The target is a ParB/Sulfiredoxin domain-containing protein from Actinomycetota.

Target sequence: MVAMVDFMSLEEQVDKDFTVARRRAWLRGLVRRVWGKAGGGKLLAFQEMRRSLGASGGIARGRSTVELERIVGSDGKSDWFDERFMPLRGLSRERWKRIDRALRLGAELPPVSLYKLGDAYFVRDGHHRVSVARFHGAEWIDAEVTEFWSPRAPEAPAPAREHPTGAATALAL

Starting minibinder: SIEATKEMLREVERVIAFGEARKARNAALRAAGLAGVPDPEDASTDNYLQINDEDLKLLRKIRKRLKEILRELRAEEDDNQ

All structures and binding changes here come from a computational model's assessment of each variant's interface, and none has been measured.

Would S to E at binder position 44 tighten or loosen the grip on the target?

Result: Neither, likely. The binder's S44 sits in a loop and only grazes target R93. Glutamate could in principle pair with that arginine, but it finds no lasting contact, and the starting design remains the current lead.

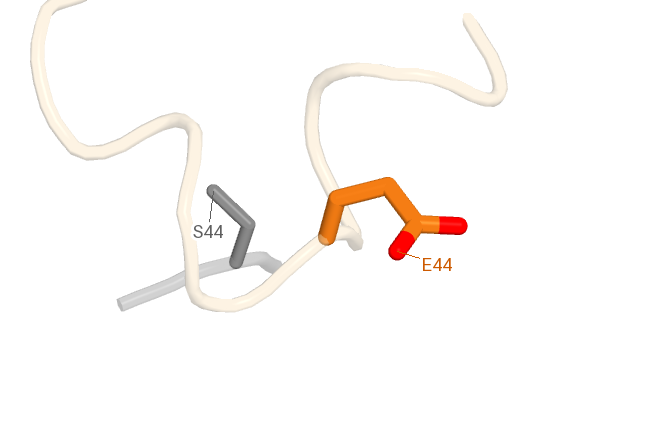
S to E at position 44, with the old side chain gray and the new one orange; target residues, blue in close-ups, are too distant to appear here. The close-ups each come from a single predicted structure, whose polar contacts are dashed; the text follows the consensus of the predictions, so the two can differ.

Can I order a candidate with Y to M at position 48, I to K at 51, I to F at 62 and R to L at 65 without losing binding?

Result: No, predicted binding drops sharply. In the current lead, loop residue Y48 brushes the target and I51 rests against target R23. On helix 2, I62 meets target L30 and W35, while R65 lies against target V34 and W35. The candidate cannot be placed reliably on the target, so no single mutation can be blamed.

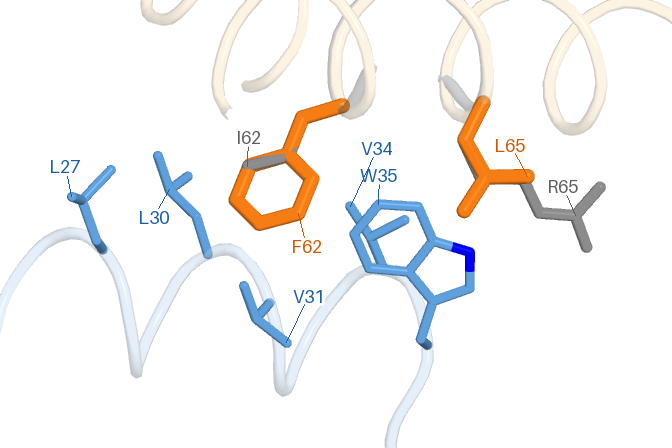
I to F at position 62 and R to L at 65, overlaid on the lead's pose near target L30, V34 and W35.

Could M to F at position 8, S to K at 44, K to H at 61 and L to I at 66 boost affinity?

Result: No, they likely reduce it. The binder's M8, on helix 1, leans on target R33, and L66, on helix 2, on target V34. Its S44 and K61 make only glancing contacts. The new shapes at 8 and 66 may fit less well, but the modelled complex is too uncertain to tell.

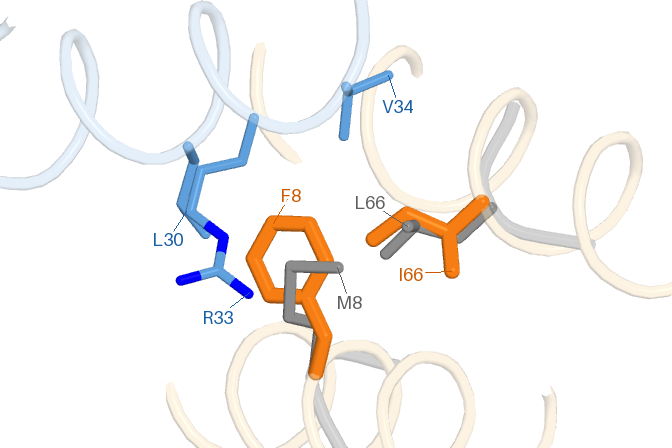
M to F at position 8 and L to I at 66, overlaid on the lead's pose beside target L30, R33 and V34.

Is D to R at position 55 a neutral mutation as far as binding goes?

Result: No, it is predicted to be highly detrimental. D55, on the binder's helix 2, forms a salt bridge with target R23 and also touches target L27. Arginine would replace that attraction with a meeting of positive charges, a plausible reason why the candidate has no dependable binding mode.

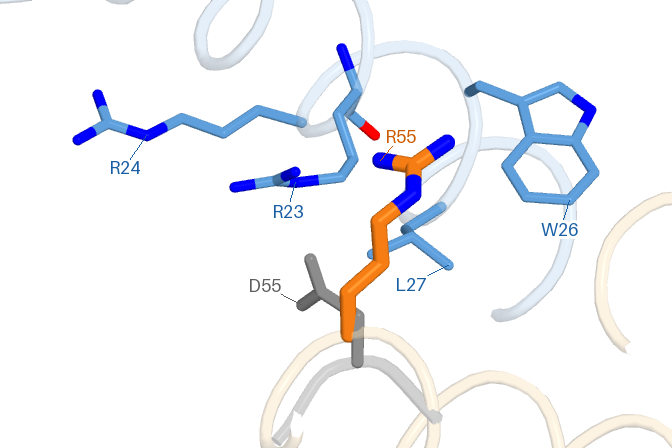
D to R at position 55, overlaid on the lead's pose near target R23, R24, W26 and L27.

Does combining M to W at position 8, E to M at 11, G to V at 36 and Y to W at 48 strengthen binding?

Result: No, predicted binding gets weaker. On the lead's helix 1, M8 contacts target R33 and E11 lies against target W26. In its loop, Y48 is peripheral and G36 has no steady partner. Larger or greasier side chains evidently do not help as a set, and the uncertain pose leaves the cause open.

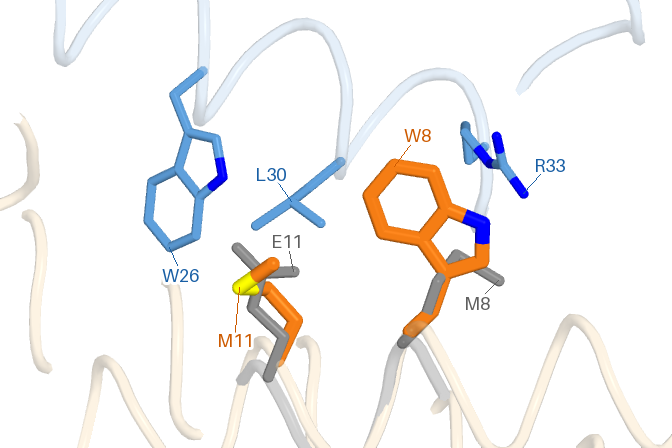
M to W at position 8 and E to M at 11, overlaid on the lead's pose beside target W26, L30 and R33.

Would V to D at position 15, N to D at 47, R to Y at 60 and L to A at 66 tighten or loosen the grip?

Result: Loosen it considerably, the model predicts. The binder's V15 sits against target W26, its loop residue N47 against target T19, and its L66 against target V34, while R60 has no steady contact. Burying a charged aspartate beside tryptophan could be costly, but there is no trustworthy pose, and the mutations' effects cannot be separated.

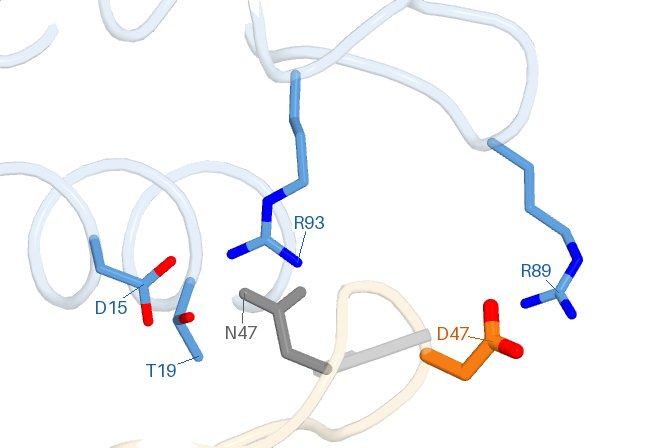
N to D at position 47, with target D15, T19, R89 and R93.

Can I order L to D at position 34, N to R at 47, N to D at 52 and L to W at 58 without worrying about binding?

Result: No, binding likely drops. In the binder's loop, N47 rests on target T19, whereas R47 only skims target T19 and R23. On helix 2, W58 loses the light touch that L58 has with target L27 and V31. Binder position 34 stays out of contact and 52 stays marginal, so the losses at 47 and 58 are the likelier causes.

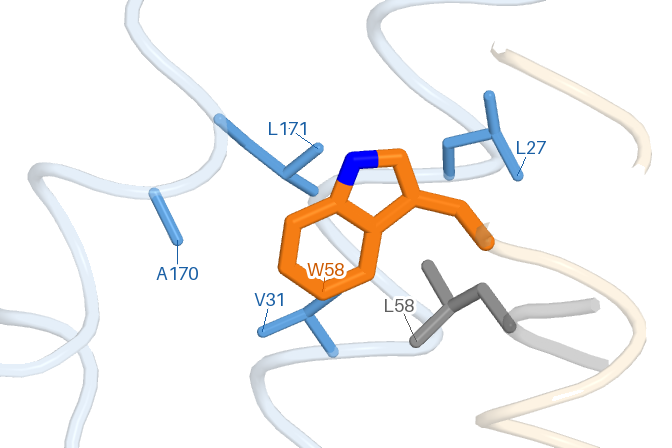
L to W at position 58, with target L27, V31, A170 and L171.

Could L to Y at position 66 boost the binder's affinity?

Result: No, it likely cuts binding severely. The binder's L66 nestles against target V34, and with tyrosine there the model finds no convincing complex. This spot on helix 2 may lack room for a large aromatic ring.

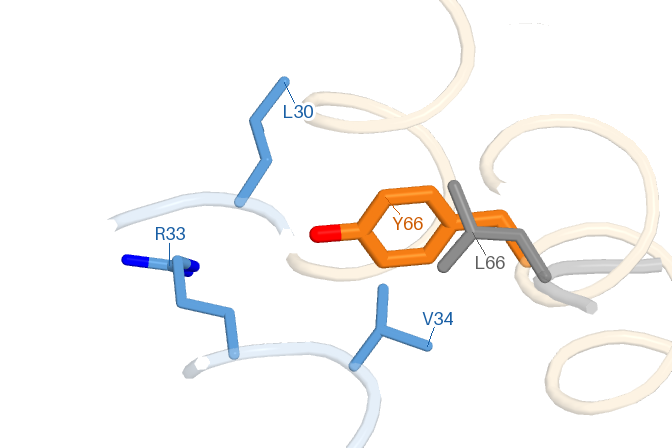
L to Y at position 66, with target L30, R33 and V34.

Is L to A at position 66, on its own, neutral for binding?

Result: No, it is predicted to be beneficial, and this candidate becomes the current lead. A66 hardly reaches target V34, but the binder's M8 now settles against that valine. A smaller side chain may let the target helix sit closer, which fits the poor showing of tyrosine. The earlier set containing this same alanine presumably suffers from its other mutations.

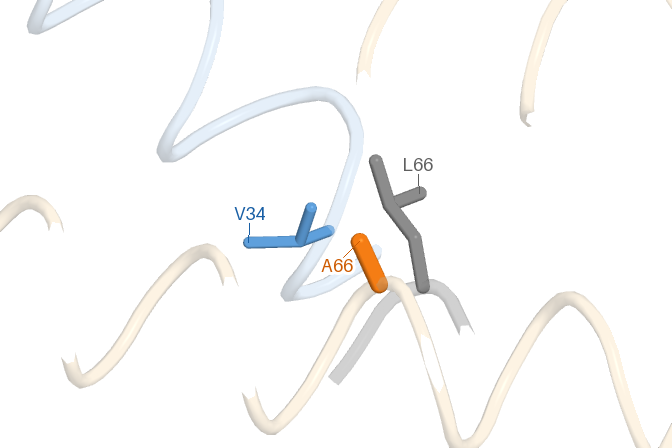
L to A at position 66, with target V34.

Does a candidate with A to Q at position 4, E to W at 11, T to W at 45 and N to K at 52 bind more strongly?

Result: No, computed binding gets much weaker. The lead's E11 both lies against target W26 and hydrogen bonds to it. Its A4 and N52 lightly touch target R33 and R23 respectively, and T45 has no regular partner. Losing the hydrogen bond is a reasonable suspect, though no reliable structure confirms it.

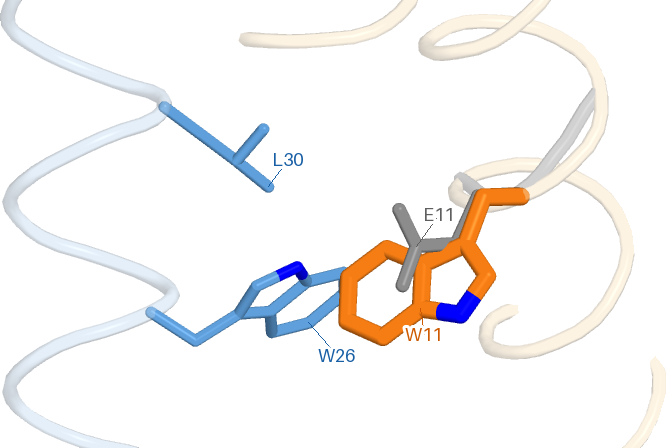
E to W at position 11, overlaid on the lead's pose beside target W26 and L30.

Would T to K at position 45, D to E at 55, L to D at 58 and I to V at 62 tighten or loosen the binder's hold?

Result: Loosen it greatly, by prediction. Apart from the loop mutation at 45, these alter the binding face of helix 2. There D55 pairs with target R23, L58 meets target V31, and I62 fits among target L30, V34 and W35. The candidate's placement is unresolved, but adding charge and trimming a side chain within a hydrophobic patch could both hurt.

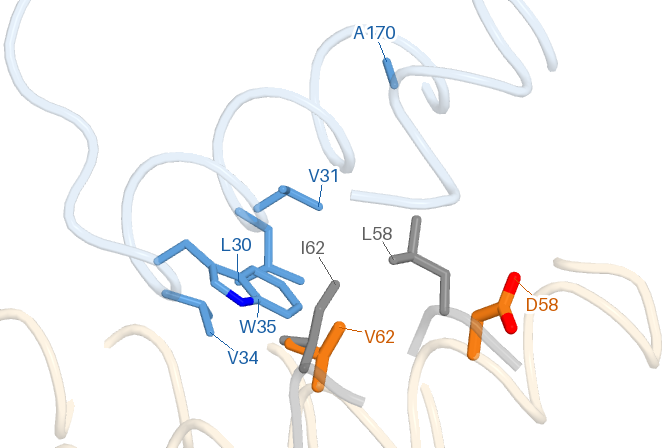
I to V at position 62 and L to D at 58, with target L30, V31, V34 and W35.

Can I order Q to G at position 50 without losing binding?

Result: Yes, binding is expected to hold steady. This binder loop residue has a backbone hydrogen bond with target R23, and glycine keeps it, which suggests the side chain matters little. The mutation is not carried forward.

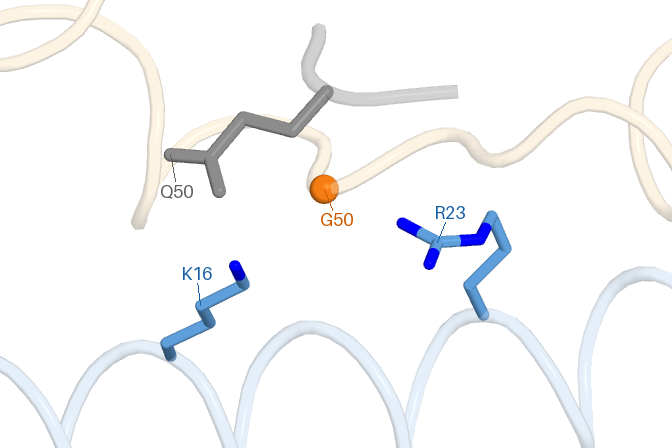
Q to G at position 50, with target K16 and R23.

Could I to M at position 62 raise affinity for the target?

Result: No, it likely lowers it a great deal. The binder's I62 fills the space among target L30, V34 and W35, and methionine yields no credible docking. Both are hydrophobic, so the site probably depends on isoleucine's compact, branched shape. The losses in the sets carrying phenylalanine or valine here are consistent with that.

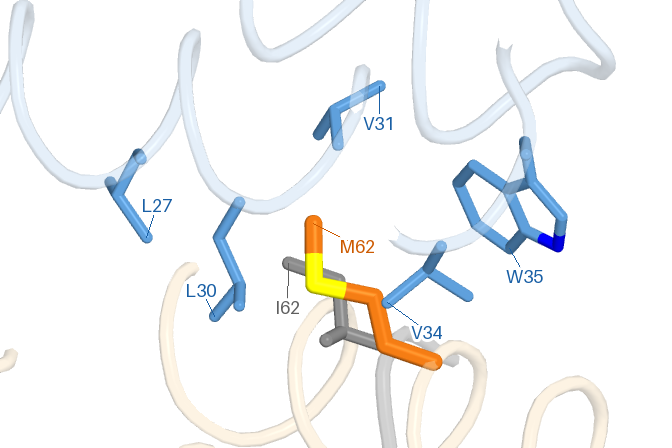
I to M at position 62, with target L27, L30, V31, V34 and W35.

Is the combination of V to N at position 15, F to E at 18, L to R at 29 and E to K at 54 neutral for binding?

Result: No, it is modelled as beneficial, and all four mutations join A66 in the current lead. On helix 1, N15 lies against target W26 just as valine does. Binder positions 18 and 29 on that helix, and 54 on helix 2, have no steady target contact before or after.

The gains appear in the binder's loop, where S44 now hydrogen bonds to target T19 and R93, and L49 makes a backbone hydrogen bond with target R23. The mutations may shift how the loop sits, but their own contacts do not explain the improvement, and none can be credited alone.

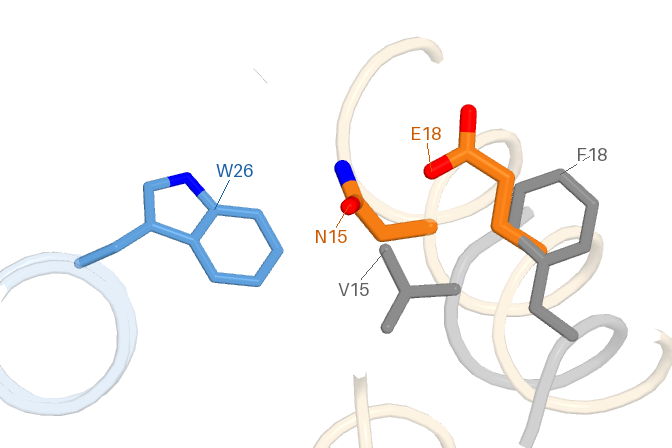
V to N at position 15 and F to E at 18, with target W26.

Do A to K at position 4, D to I at 55, L to D at 58 and R to Q at 65 strengthen binding?

Result: No, predicted binding becomes far weaker. In the current lead, A4 has a backbone hydrogen bond with target R33, D55 holds the salt bridge to target R23, and L58 covers target L27 and V31. Its R65 hydrogen bonds to the backbone of target V34 and lies along target W35. No clear pose emerges, plausibly because polar anchors and hydrophobic packing are disturbed together.

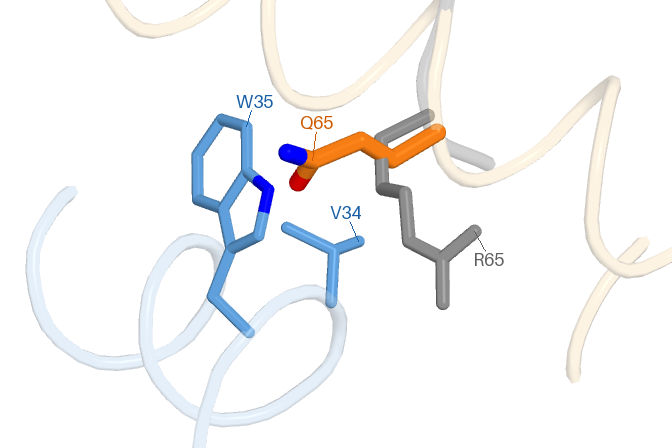
R to Q at position 65, overlaid on the lead's pose beside target V34 and W35.

Would M to E at position 8, E to F at 11, L to M at 59 and I to L at 69 tighten or loosen the grip?

Result: Likely loosen it, by a wide margin. The lead's M8 touches target L30, R33 and V34, and E11 hydrogen bonds to target W26. On helix 2, L59 meets target W26 and L27, and I69 meets target V34. Glutamate at 8 would bring charge into largely greasy surroundings, and phenylalanine at 11 cannot keep the hydrogen bond. Without a firm pose, both explanations remain inferences.

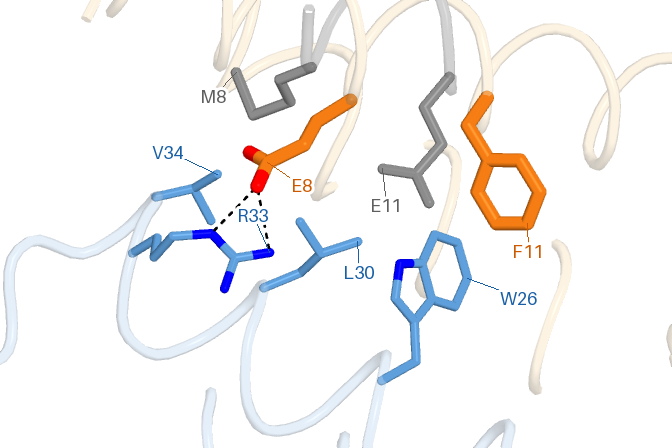
M to E at position 8 and E to F at 11, with target W26, L30, R33 and V34.

Can I order D to A at position 46 without sacrificing binding?

Result: Yes, predicted binding holds about level. The binder's loop residue D46 grazes target R22, while A46 grazes target R93 instead. Nearby, the binder's S44 loses its hydrogen bonds to target T19 and R93, so those bonds may contribute little. The current lead keeps D46.

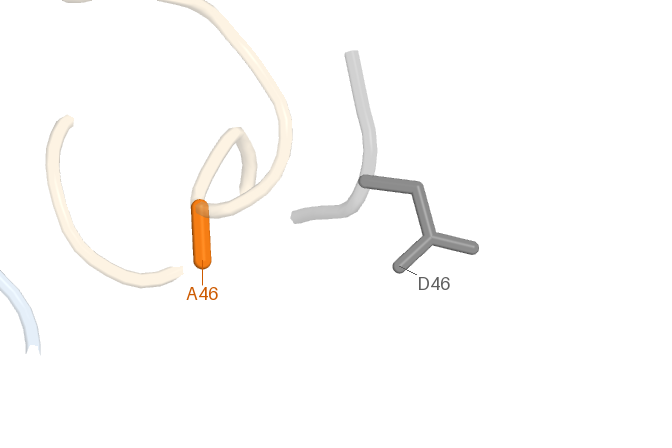
D to A at position 46, with the lead overlaid on the candidate's pose and no target residue near enough to draw.

Could Q to R at position 50 boost affinity?

Result: No, binding likely stays level. Like glutamine, the binder's R50 rests on target T19 and keeps the backbone hydrogen bond with target R23. It adds packing against target K16 but also brings positive charges close together, and these effects may cancel. The current lead is unchanged.

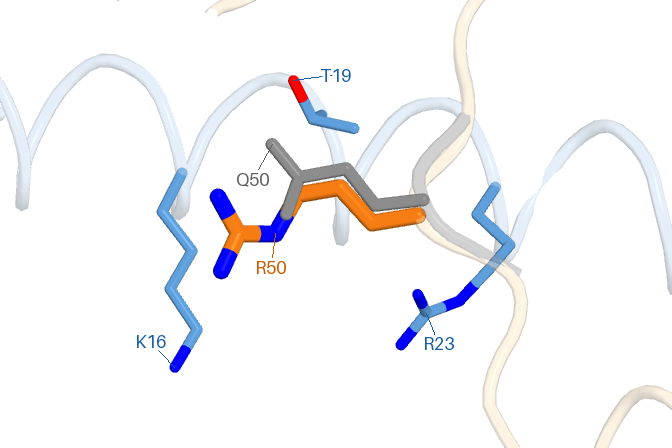
Q to R at position 50, with target K16, T19 and R23.

The best design overall carries V to N at position 15, F to E at 18, L to R at 29, E to K at 54 and L to A at 66. It is predicted to bind far better than the starting design, with a confidently modelled interface.

Final sequence: SIEATKEMLREVERNIAEGEARKARNAARRAAGLAGVPDPEDASTDNYLQINDKDLKLLRKIRKRAKEILRELRAEEDDNQ

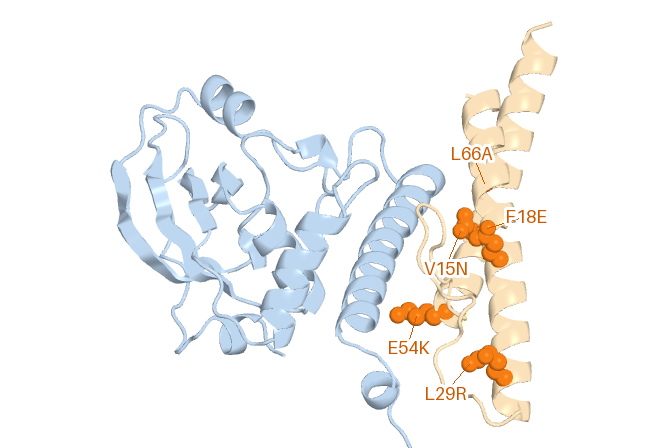
The final complex, with the target pale blue, the binder pale orange and the side chains that differ from the start as orange spheres.

The predictions favor a binder that covers the target's helical face of W26, L27, L30, V31, V34 and W35 with well-fitted hydrophobic side chains. The binder supplies M8 and V12 from helix 1, and L58, L59, I62 and I69 from helix 2. Shape counts: isoleucine is strongly preferred to methionine at 62, and small alanine beats leucine at 66.

Around that patch, the favored design has polar anchors. The best supported is the acidic D55, paired with target R23, which the binder's loop also holds through I51 packing and backbone hydrogen bonds at L49 and Q50. The binder's E11 and N15 meet target W26, its A4 has a backbone hydrogen bond with target R33, and its R65 reaches the backbone of target V34.

Binder loop positions 44, 46 and 50 tolerate the single mutations tried, without gain. The predictions argue against positive charge at 55, methionine at 62 and aromatic bulk at 66. More tentatively, since the evidence comes from combined mutations, they disfavor acidic residues at 8, 15 and 58, and hydrophobic replacements for the binder's E11.